# Fitting a nanobody to a Barstar family protein

The starting design is a 122-residue nanobody that sits against a Barstar family protein, spanning the target's C-terminal strand and the helices beside it.

Target sequence: MWAPYDSQGRAAWLDLTTRAWRVPTPRPDRSGGEYHLDGRFVTDVPGLHCAIAEALLGPGRYFGREWNAFKDCLCGGFGVAPPFTLTWHDSEVAHRALADVVEDPEGQLSYFEEIVQLLERRGVTVVLR

Starting nanobody: QVQLQESGGGSVQAGGSLTLSCAASGYTYRLLYMGWFRQAPGKENEGVAAIRTLSGTTTYADSVKGRFTISRDNAKDTVYLRMNSLKPEDTAIYYCASTQVSIWNRETVDYWGQGTQVTVSS

Predicted starting complex, target first:
Amino acid sequence: MWAPYDSQGRAAWLDLTTRAWRVPTPRPDRSGGEYHLDGRFVTDVPGLHCAIAEALLGPGRYFGREWNAFKDCLCGGFGVAPPFTLTWHDSEVAHRALADVVEDPEGQLSYFEEIVQLLERRGVTVVLR
Amino acid sequence: QVQLQESGGGSVQAGGSLTLSCAASGYTYRLLYMGWFRQAPGKENEGVAAIRTLSGTTTYADSVKGRFTISRDNAKDTVYLRMNSLKPEDTAIYYCASTQVSIWNRETVDYWGQGTQVTVSS
Repeated sequence: MWAPYDSQGRAAWLDLTTRAWRVPTPRPDRSGGEYHLDGRFVTDVPGLHCAIAEALLGPGRYFGREWNAFKDCLCGGFGVAPPFTLTWHDSEVAHRALADVVEDPEGQLSYFEEIVQLLERRGVTVVLR
Repeated sequence: QVQLQESGGGSVQAGGSLTLSCAASGYTYRLLYMGWFRQAPGKENEGVAAIRTLSGTTTYADSVKGRFTISRDNAKDTVYLRMNSLKPEDTAIYYCASTQVSIWNRETVDYWGQGTQVTVSS
């Protein structure tokens, strides 16, 4: 119970409960499903990861908040694992907004393109709309 | 929309070479595969070669492996099919094709070119 703690105690409580949600669970993953990503608001890297988590698991859920965590989530343990189909609606928003954002500074792909390629390599069928 | 424009078709003697080009324009950022299909007279349309736009990974029909090479110009949305050691059975209309889905087959093609004739004479 966090309610009787001061601000420091409440912050520590929240951090512990947030970490618990980011840890893989023993529950079986779903696979083979079809998911739809609303791309209209994917204007930065955090927004991309929020939109992916929302598409796969629903609002307020976790599927990685940055590149390495997202890669780990695709290995399973977070509710959904490849193979599955992801239809990315209004994908031009991310394409444009992340055009100059890179994960690999020596690579040729934008962050958006790197995410799509990673999904393909992990057995996700990607549909860009 | 996406438009595909082929060029480079023509007539050649058996054993000769041709290079086809396909330039894509429009919303090309959505394309996940580009490649070629062909249709010979009286035959069904068949896949020839494809390239994944992001990784550059290529695939080929067994009948053209070792003779045809697909490549892509990363600075432009242009795909090339270099056809060497051409045979009369390579005679067909060649169609550029592209997909917005990460699956390559005739049913997943989203955009087709107009086609270019390749004729290989004995």

Numbering runs sequentially along each chain, with no antibody scheme applied. The binder's CDR3, from Q100 to I103, follows the target strand and hydrogen-bonds to its backbone at V126 and L128. In CDR1, Y29 rests on a target helix while R30 and L32 meet the strand. L54 of CDR2 leans on another helix. Every structure and binding effect described here is computed rather than measured.

Each trial mutates the current lead, meaning the best design so far.

## The helix contacts

Q: Binder L54 lies against target E113, V116 and Q117. Could L54K cost the binder some of its grip?

A: Yes, the predicted grip loosens greatly, and leucine stays. K54 forms a salt bridge with E113 and its backbone hydrogen-bonds to Q117, but the packing disappears. An exposed charge pair probably cannot repay the loss of nonpolar contact around V116.

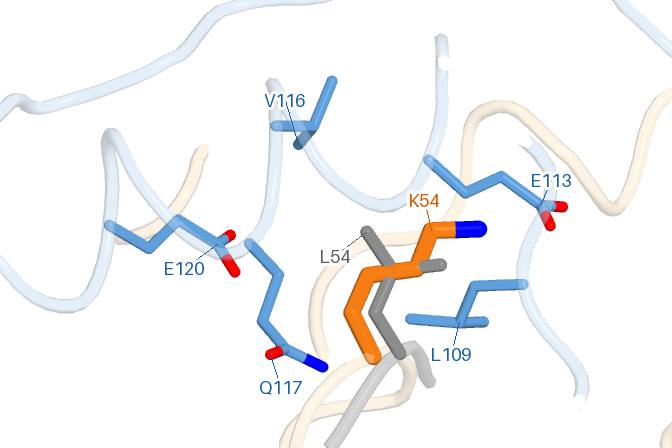
L54K beside target E113, V116 and Q117, with the old side chain gray, the new one orange and target residues blue. Here and below, any dashes link polar atoms that lie close in one sampled model; some don't hold up in repeat predictions, and the text doesn't count them.

Q: Binder Y29 touches target E92 and H95, L54 covers the V116 helix, and I103 rests on T125. How do Y29F, L54V and I103E together affect the bound state?

A: It is predicted to be strongly destabilised, so the set is dropped. No reliable binding arrangement emerges. The trial removes a hydroxyl, shortens a hydrophobic side chain and adds a charge, and their effects cannot be separated.

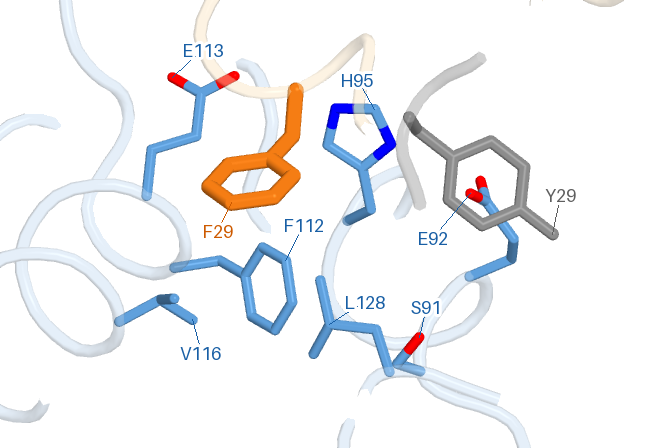
Y29F with nearby target residues, including S91, E92 and H95.

## Around the end of the target strand

Q: Binder Q100 hydrogen-bonds to the backbone of target L128 through both its backbone and its side chain. If the Q100Y variant were made, would it lose grip?

A: Yes, its grip is expected to loosen sharply, and the current lead stands. The variant cannot be placed on the target with confidence. A rigid tyrosine ring probably cannot reproduce the bond made by glutamine's amide.

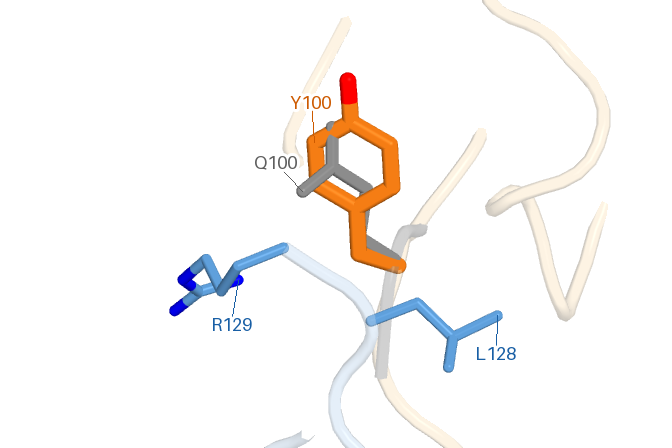
Q100Y laid onto the earlier design's pose, beside target L128 and R129.

Q: Binder R30 lies across target L128 and R129. Could R30W weaken the interaction?

A: Yes, the prediction is a weaker interaction, so the mutation is rejected. W30 keeps L128 but loses R129, although binder Y29 gains a hydrogen bond to the backbone of target E92. The broad indole may fit this spot poorly.

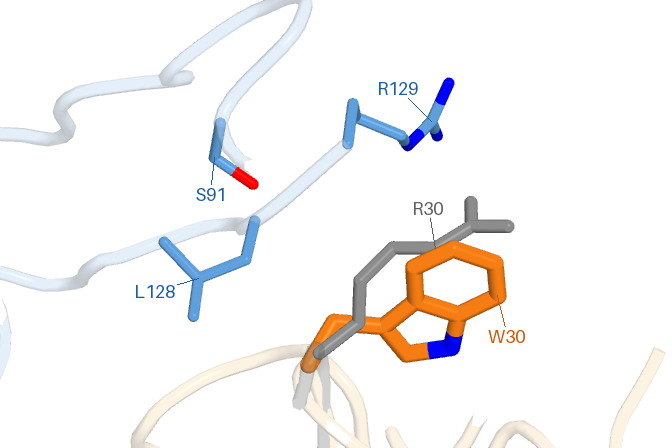
R30W beside target S91, L128 and R129.

Q: Q100L replaces the binder glutamine bonded to target L128 with a nonpolar residue of similar size. What do you predict for complex formation?

A: It is predicted to be heavily disfavoured, and glutamine stays. The binder's placement becomes uncertain. Since leucine fares poorly as tyrosine does, the missing amide is a likelier explanation than bulk alone.

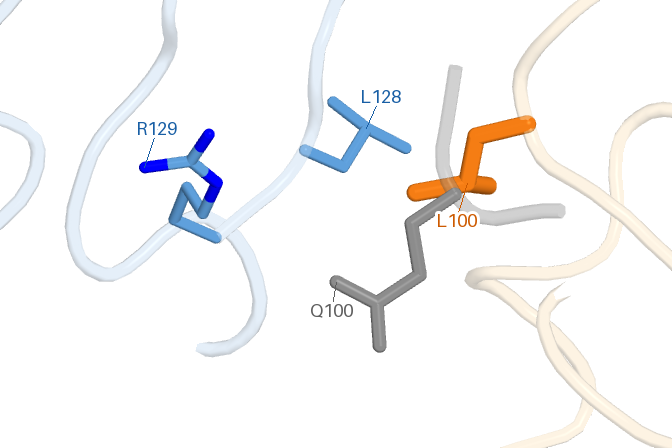
Q100L beside target L128 and R129.

Q: R30A cuts the binder arginine touching target L128 and R129 down to a methyl group. Could that cost some grip?

A: No, the modelled grip tightens, and this variant becomes the current lead. A30 still touches L128, and binder Y29 now also reaches target S91. A small residue may let the loop settle while removing a positive charge near R129. Tryptophan also removes that charge, so size seems to matter.

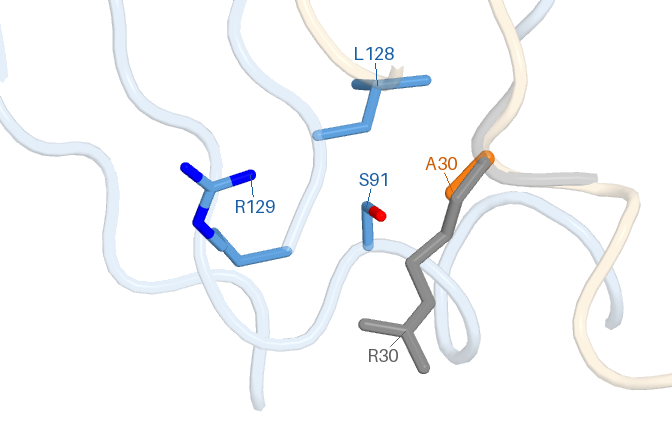
R30A beside target S91, L128 and R129.

## Where CDR1 and CDR3 meet the target

Q: Binder Y29 contacts target S91, E92 and H95, the backbone of S55 in CDR2 bonds to target Q117, and V101 sits on target V127. How would you characterise the impact of Y29Q, S55H and V101W on the bound state?

A: The computed bound state is severely destabilised, and none of these mutations is kept. There is no dependable pose to inspect. Losing the ring at 29 or crowding the strand at 101 could contribute, but neither is tested alone.

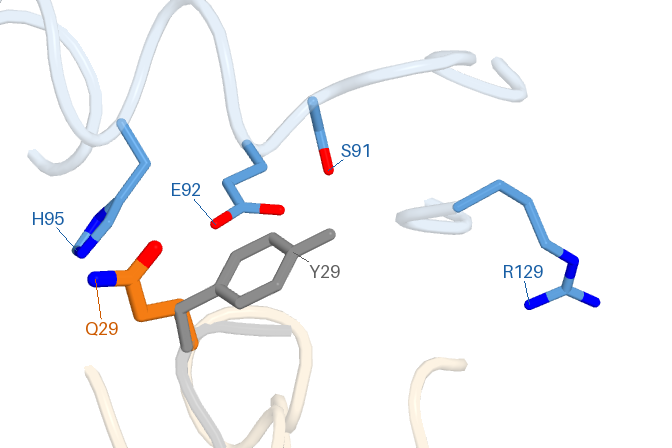
Y29Q superimposed on the earlier design's pose, near target S91, E92 and H95.

Q: Binder D110, in CDR3, has no lasting contact with the target. Would a D110E variant lose grip?

A: No, its grip is predicted to tighten, and E110 joins the current lead. It forms a salt bridge with target R129, while binder S102 gains packing against target V126. The charge is unchanged, so the extra methylene probably supplies the reach that aspartate lacks.

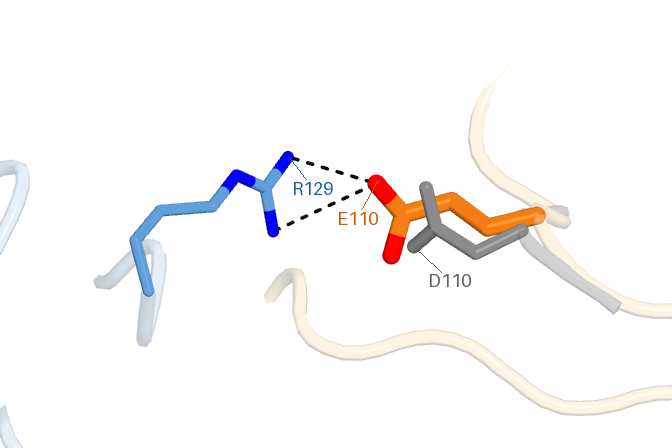
D110E beside target R129.

Q: In the current lead, Y29 lies against target S91, E92 and H95, with hydrogen bonds to S91 and the E92 backbone. Could Y29W weaken the interaction?

A: Unlikely; it is expected to strengthen it, and W29 is carried forward. The hydrogen bonds go, but tryptophan keeps the packing and extends it to target F112. A broader aromatic surface appears to be worth more here than those polar links.

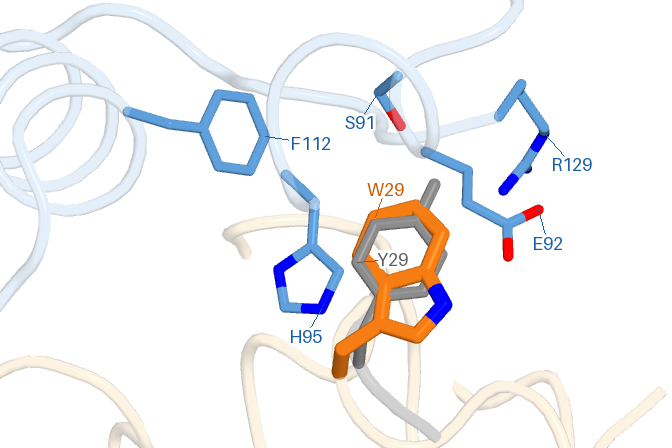
Y29W among target S91, E92, H95 and F112.

## Along the target strand

Q: Binder I103 rests against target T125. What outcome do you predict for complex formation with I103D?

A: It is predicted to be about unaffected, so the current lead is unchanged. D103 only grazes T125, and binder A30 loses its contact with target L128. Tolerance of so different a side chain suggests that isoleucine's packing contributes little.

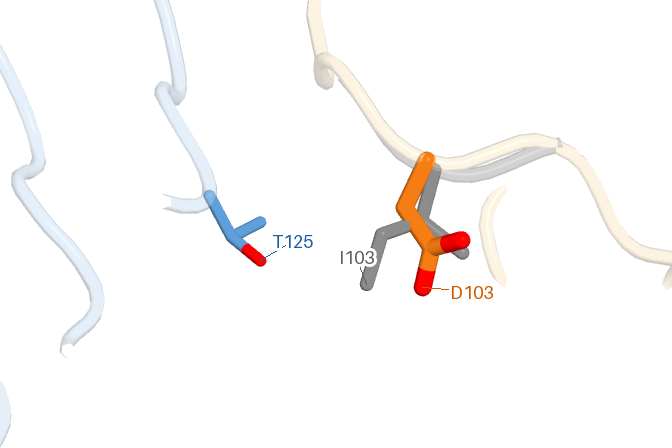
I103D beside target T125.

Q: I103T keeps a branched binder side chain next to target T125, but makes it smaller and polar. Could it cost any grip?

A: No, the computed grip stays much as before, and I103 is retained. Threonine preserves the T125 contact. With nonpolar, polar and charged residues faring alike, this looks like a permissive edge of the interface.

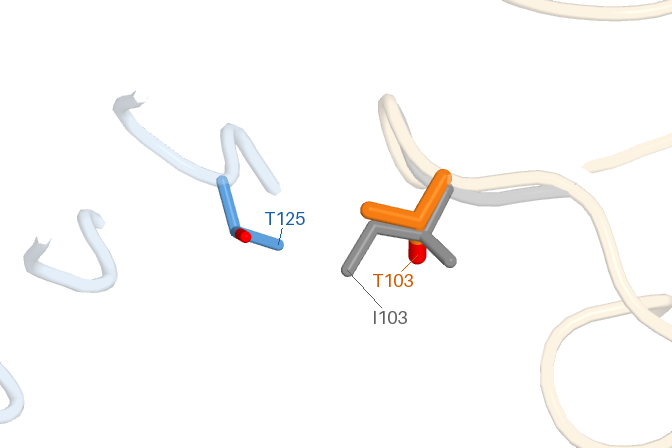
I103T beside target T125.

Q: Binder A30 touches target L128. How does the larger hydrophobic side chain of A30I affect the bound state?

A: The modelled bound state is greatly destabilised, so alanine stays. I30 still meets L128, but binder W29 loses target S91, Q100 loses its side-chain bond to L128, and E110 loses its bridge to R129. The branched bulk probably displaces its neighbours, consistent with alanine also outperforming arginine and tryptophan.

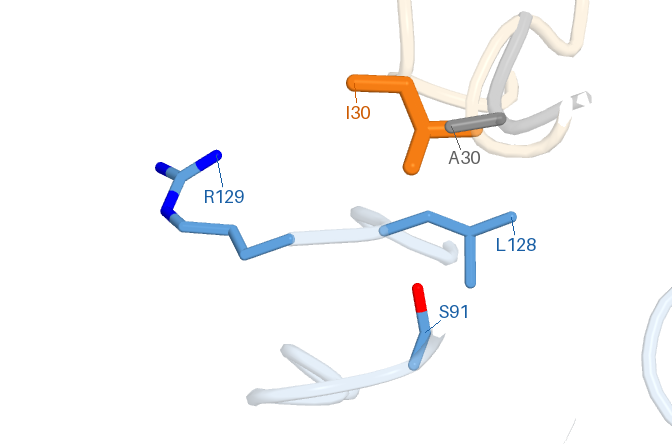
A30I beside target S91, L128 and R129.

Q: Binder L32 nestles against target V116, V126 and L128. Binder S102 touches target E120 and V126 and bonds to the V126 backbone, while E110 pairs with target R129. Would a variant carrying L32W, S102L and E110Q lose grip?

A: Yes, a large loss is predicted, and all three are discarded. No trustworthy complex is found. Crowding, a missing hydroxyl and a neutralised charge are all plausible causes, and this trial cannot distinguish them.

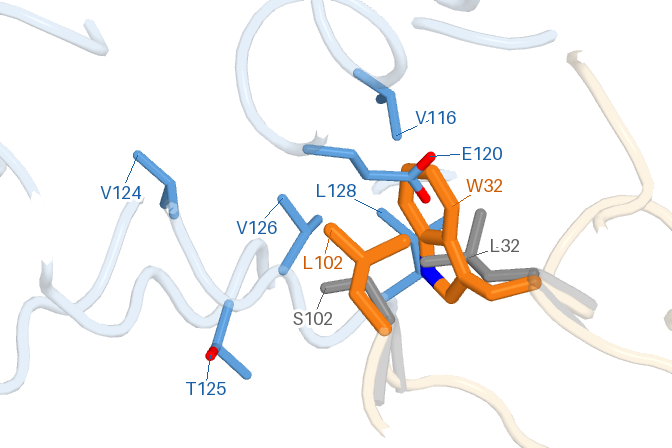
L32W and S102L laid onto the earlier design's pose, near target V116, E120, V126 and L128.

Q: In the current lead, Q100 both packs against target L128 and hydrogen-bonds to it. Valine is common in strands, but could Q100V weaken the interaction?

A: Yes, it is predicted to weaken it severely, and Q100 remains. The variant has no well-defined position on the target. Tyrosine, leucine and valine differ in shape but all lack the amide, which supports the inference that glutamine's side-chain bond helps hold CDR3 in place.

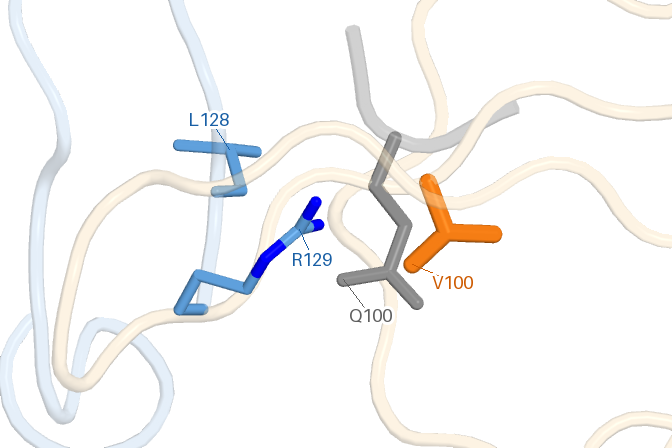
Q100V superimposed on the earlier design's pose, beside target L128 and R129.

## The rim and the hydrophobic centre

Q: In the binder's CDR1, Y27 only brushes target E92 and Y33 makes no consistent target contact. In CDR3, I103 rests on target T125. What do you predict for complex formation with Y27K, Y33A and I103M?

A: It is predicted to be favoured, and all three enter the current lead. K27 just skims target R129, A33 still has no stable contact, and M103 scarcely meets T125. Elsewhere, hydrogen bonds appear from binder L54's backbone to target Q117 and from binder S102 to the backbone of target V124. The mutated residues' own contacts do not explain the gain. The loops may shift subtly, but no single mutation can take the credit.

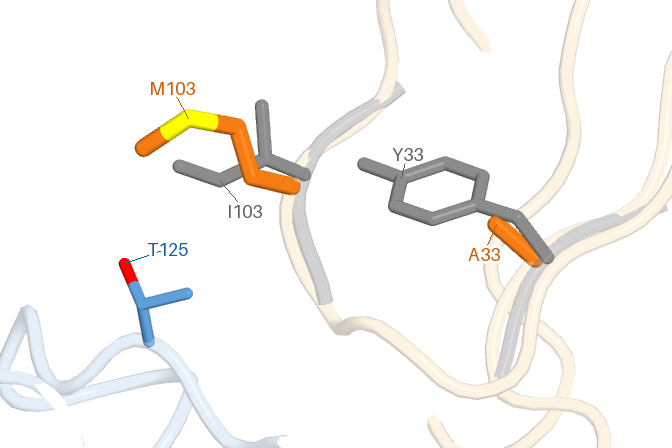
I103M and Y33A, shown with target T125.

Q: Binder L32 sits among target V116, V126 and L128, where helix meets strand. Could L32T cost the binder some grip?

A: Yes, the predicted grip loosens greatly, and leucine is kept. T32 touches only L128, and binder W29 loses target F112. Threonine is probably too short and too polar to cover this hydrophobic patch.

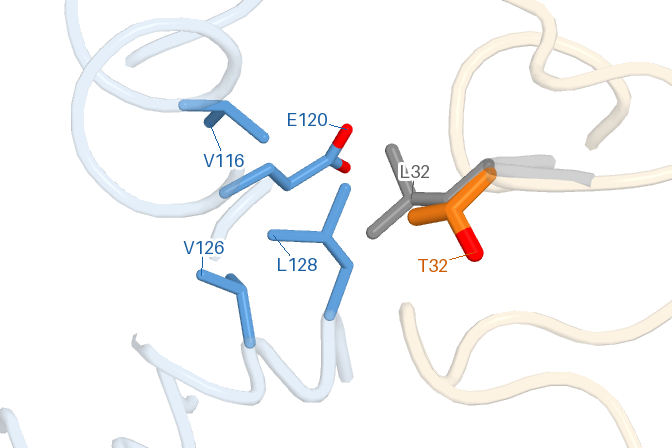
L32T among target V116, E120, V126 and L128.

Q: Binder W29 covers target S91, E92, H95 and F112. In CDR2, R52 hardly reaches target E120, while L54 lies on target E113, V116 and Q117 and bonds to Q117 through its backbone. What do W29S, R52G and L54T do to the bound state?

A: It is predicted to be strongly destabilised, and the current lead stands. No convincing docked structure results. Shrinking two packing residues is a plausible cause, though glycine may also loosen CDR2.

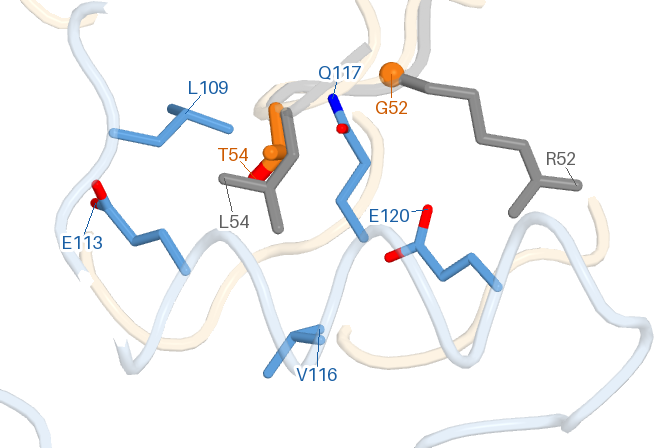
L54T and R52G laid onto the earlier design's pose, near target E113, V116, Q117 and E120.

## The interface as a whole

The best design carries Y27K, Y29W, R30A, Y33A, I103M and D110E. It is predicted to bind far better than the start, with a confidently modelled interface.

Final nanobody: QVQLQESGGGSVQAGGSLTLSCAASGKTWALLAMGWFRQAPGKENEGVAAIRTLSGTTTYADSVKGRFTISRDNAKDTVYLRMNSLKPEDTAIYYCASTQVSMWNRETVEYWGQGTQVTVSS

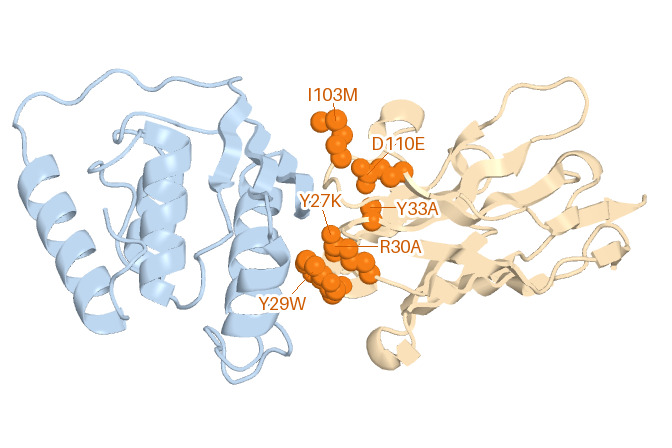
The whole final complex, with the target pale blue, the binder pale orange and side chains that differ from the start as orange spheres.

The predictions favour a CDR3 that pairs with the target strand, with Q100 bonding to L128, V101 lying on V127, and S102 bonding to V124 and V126. Glutamine is preferred at binder position 100 over every replacement tried. At 110, glutamate supplies an acid long enough to reach target R129.

Around that strand, they favour a large aromatic at binder position 29 that reaches target F112, a small residue at 30, leucine at 32 against target V116, V126 and L128, and leucine at 54 on the helix. Binder position 103 tolerates varied chemistry, while K27, A33 and M103 are supported only as a set.

The changes to avoid, by these predictions, are adding bulk at 30, removing the amide at 100, and trading either leucine's hydrophobic packing for a polar or charged side chain, even one that makes a salt bridge.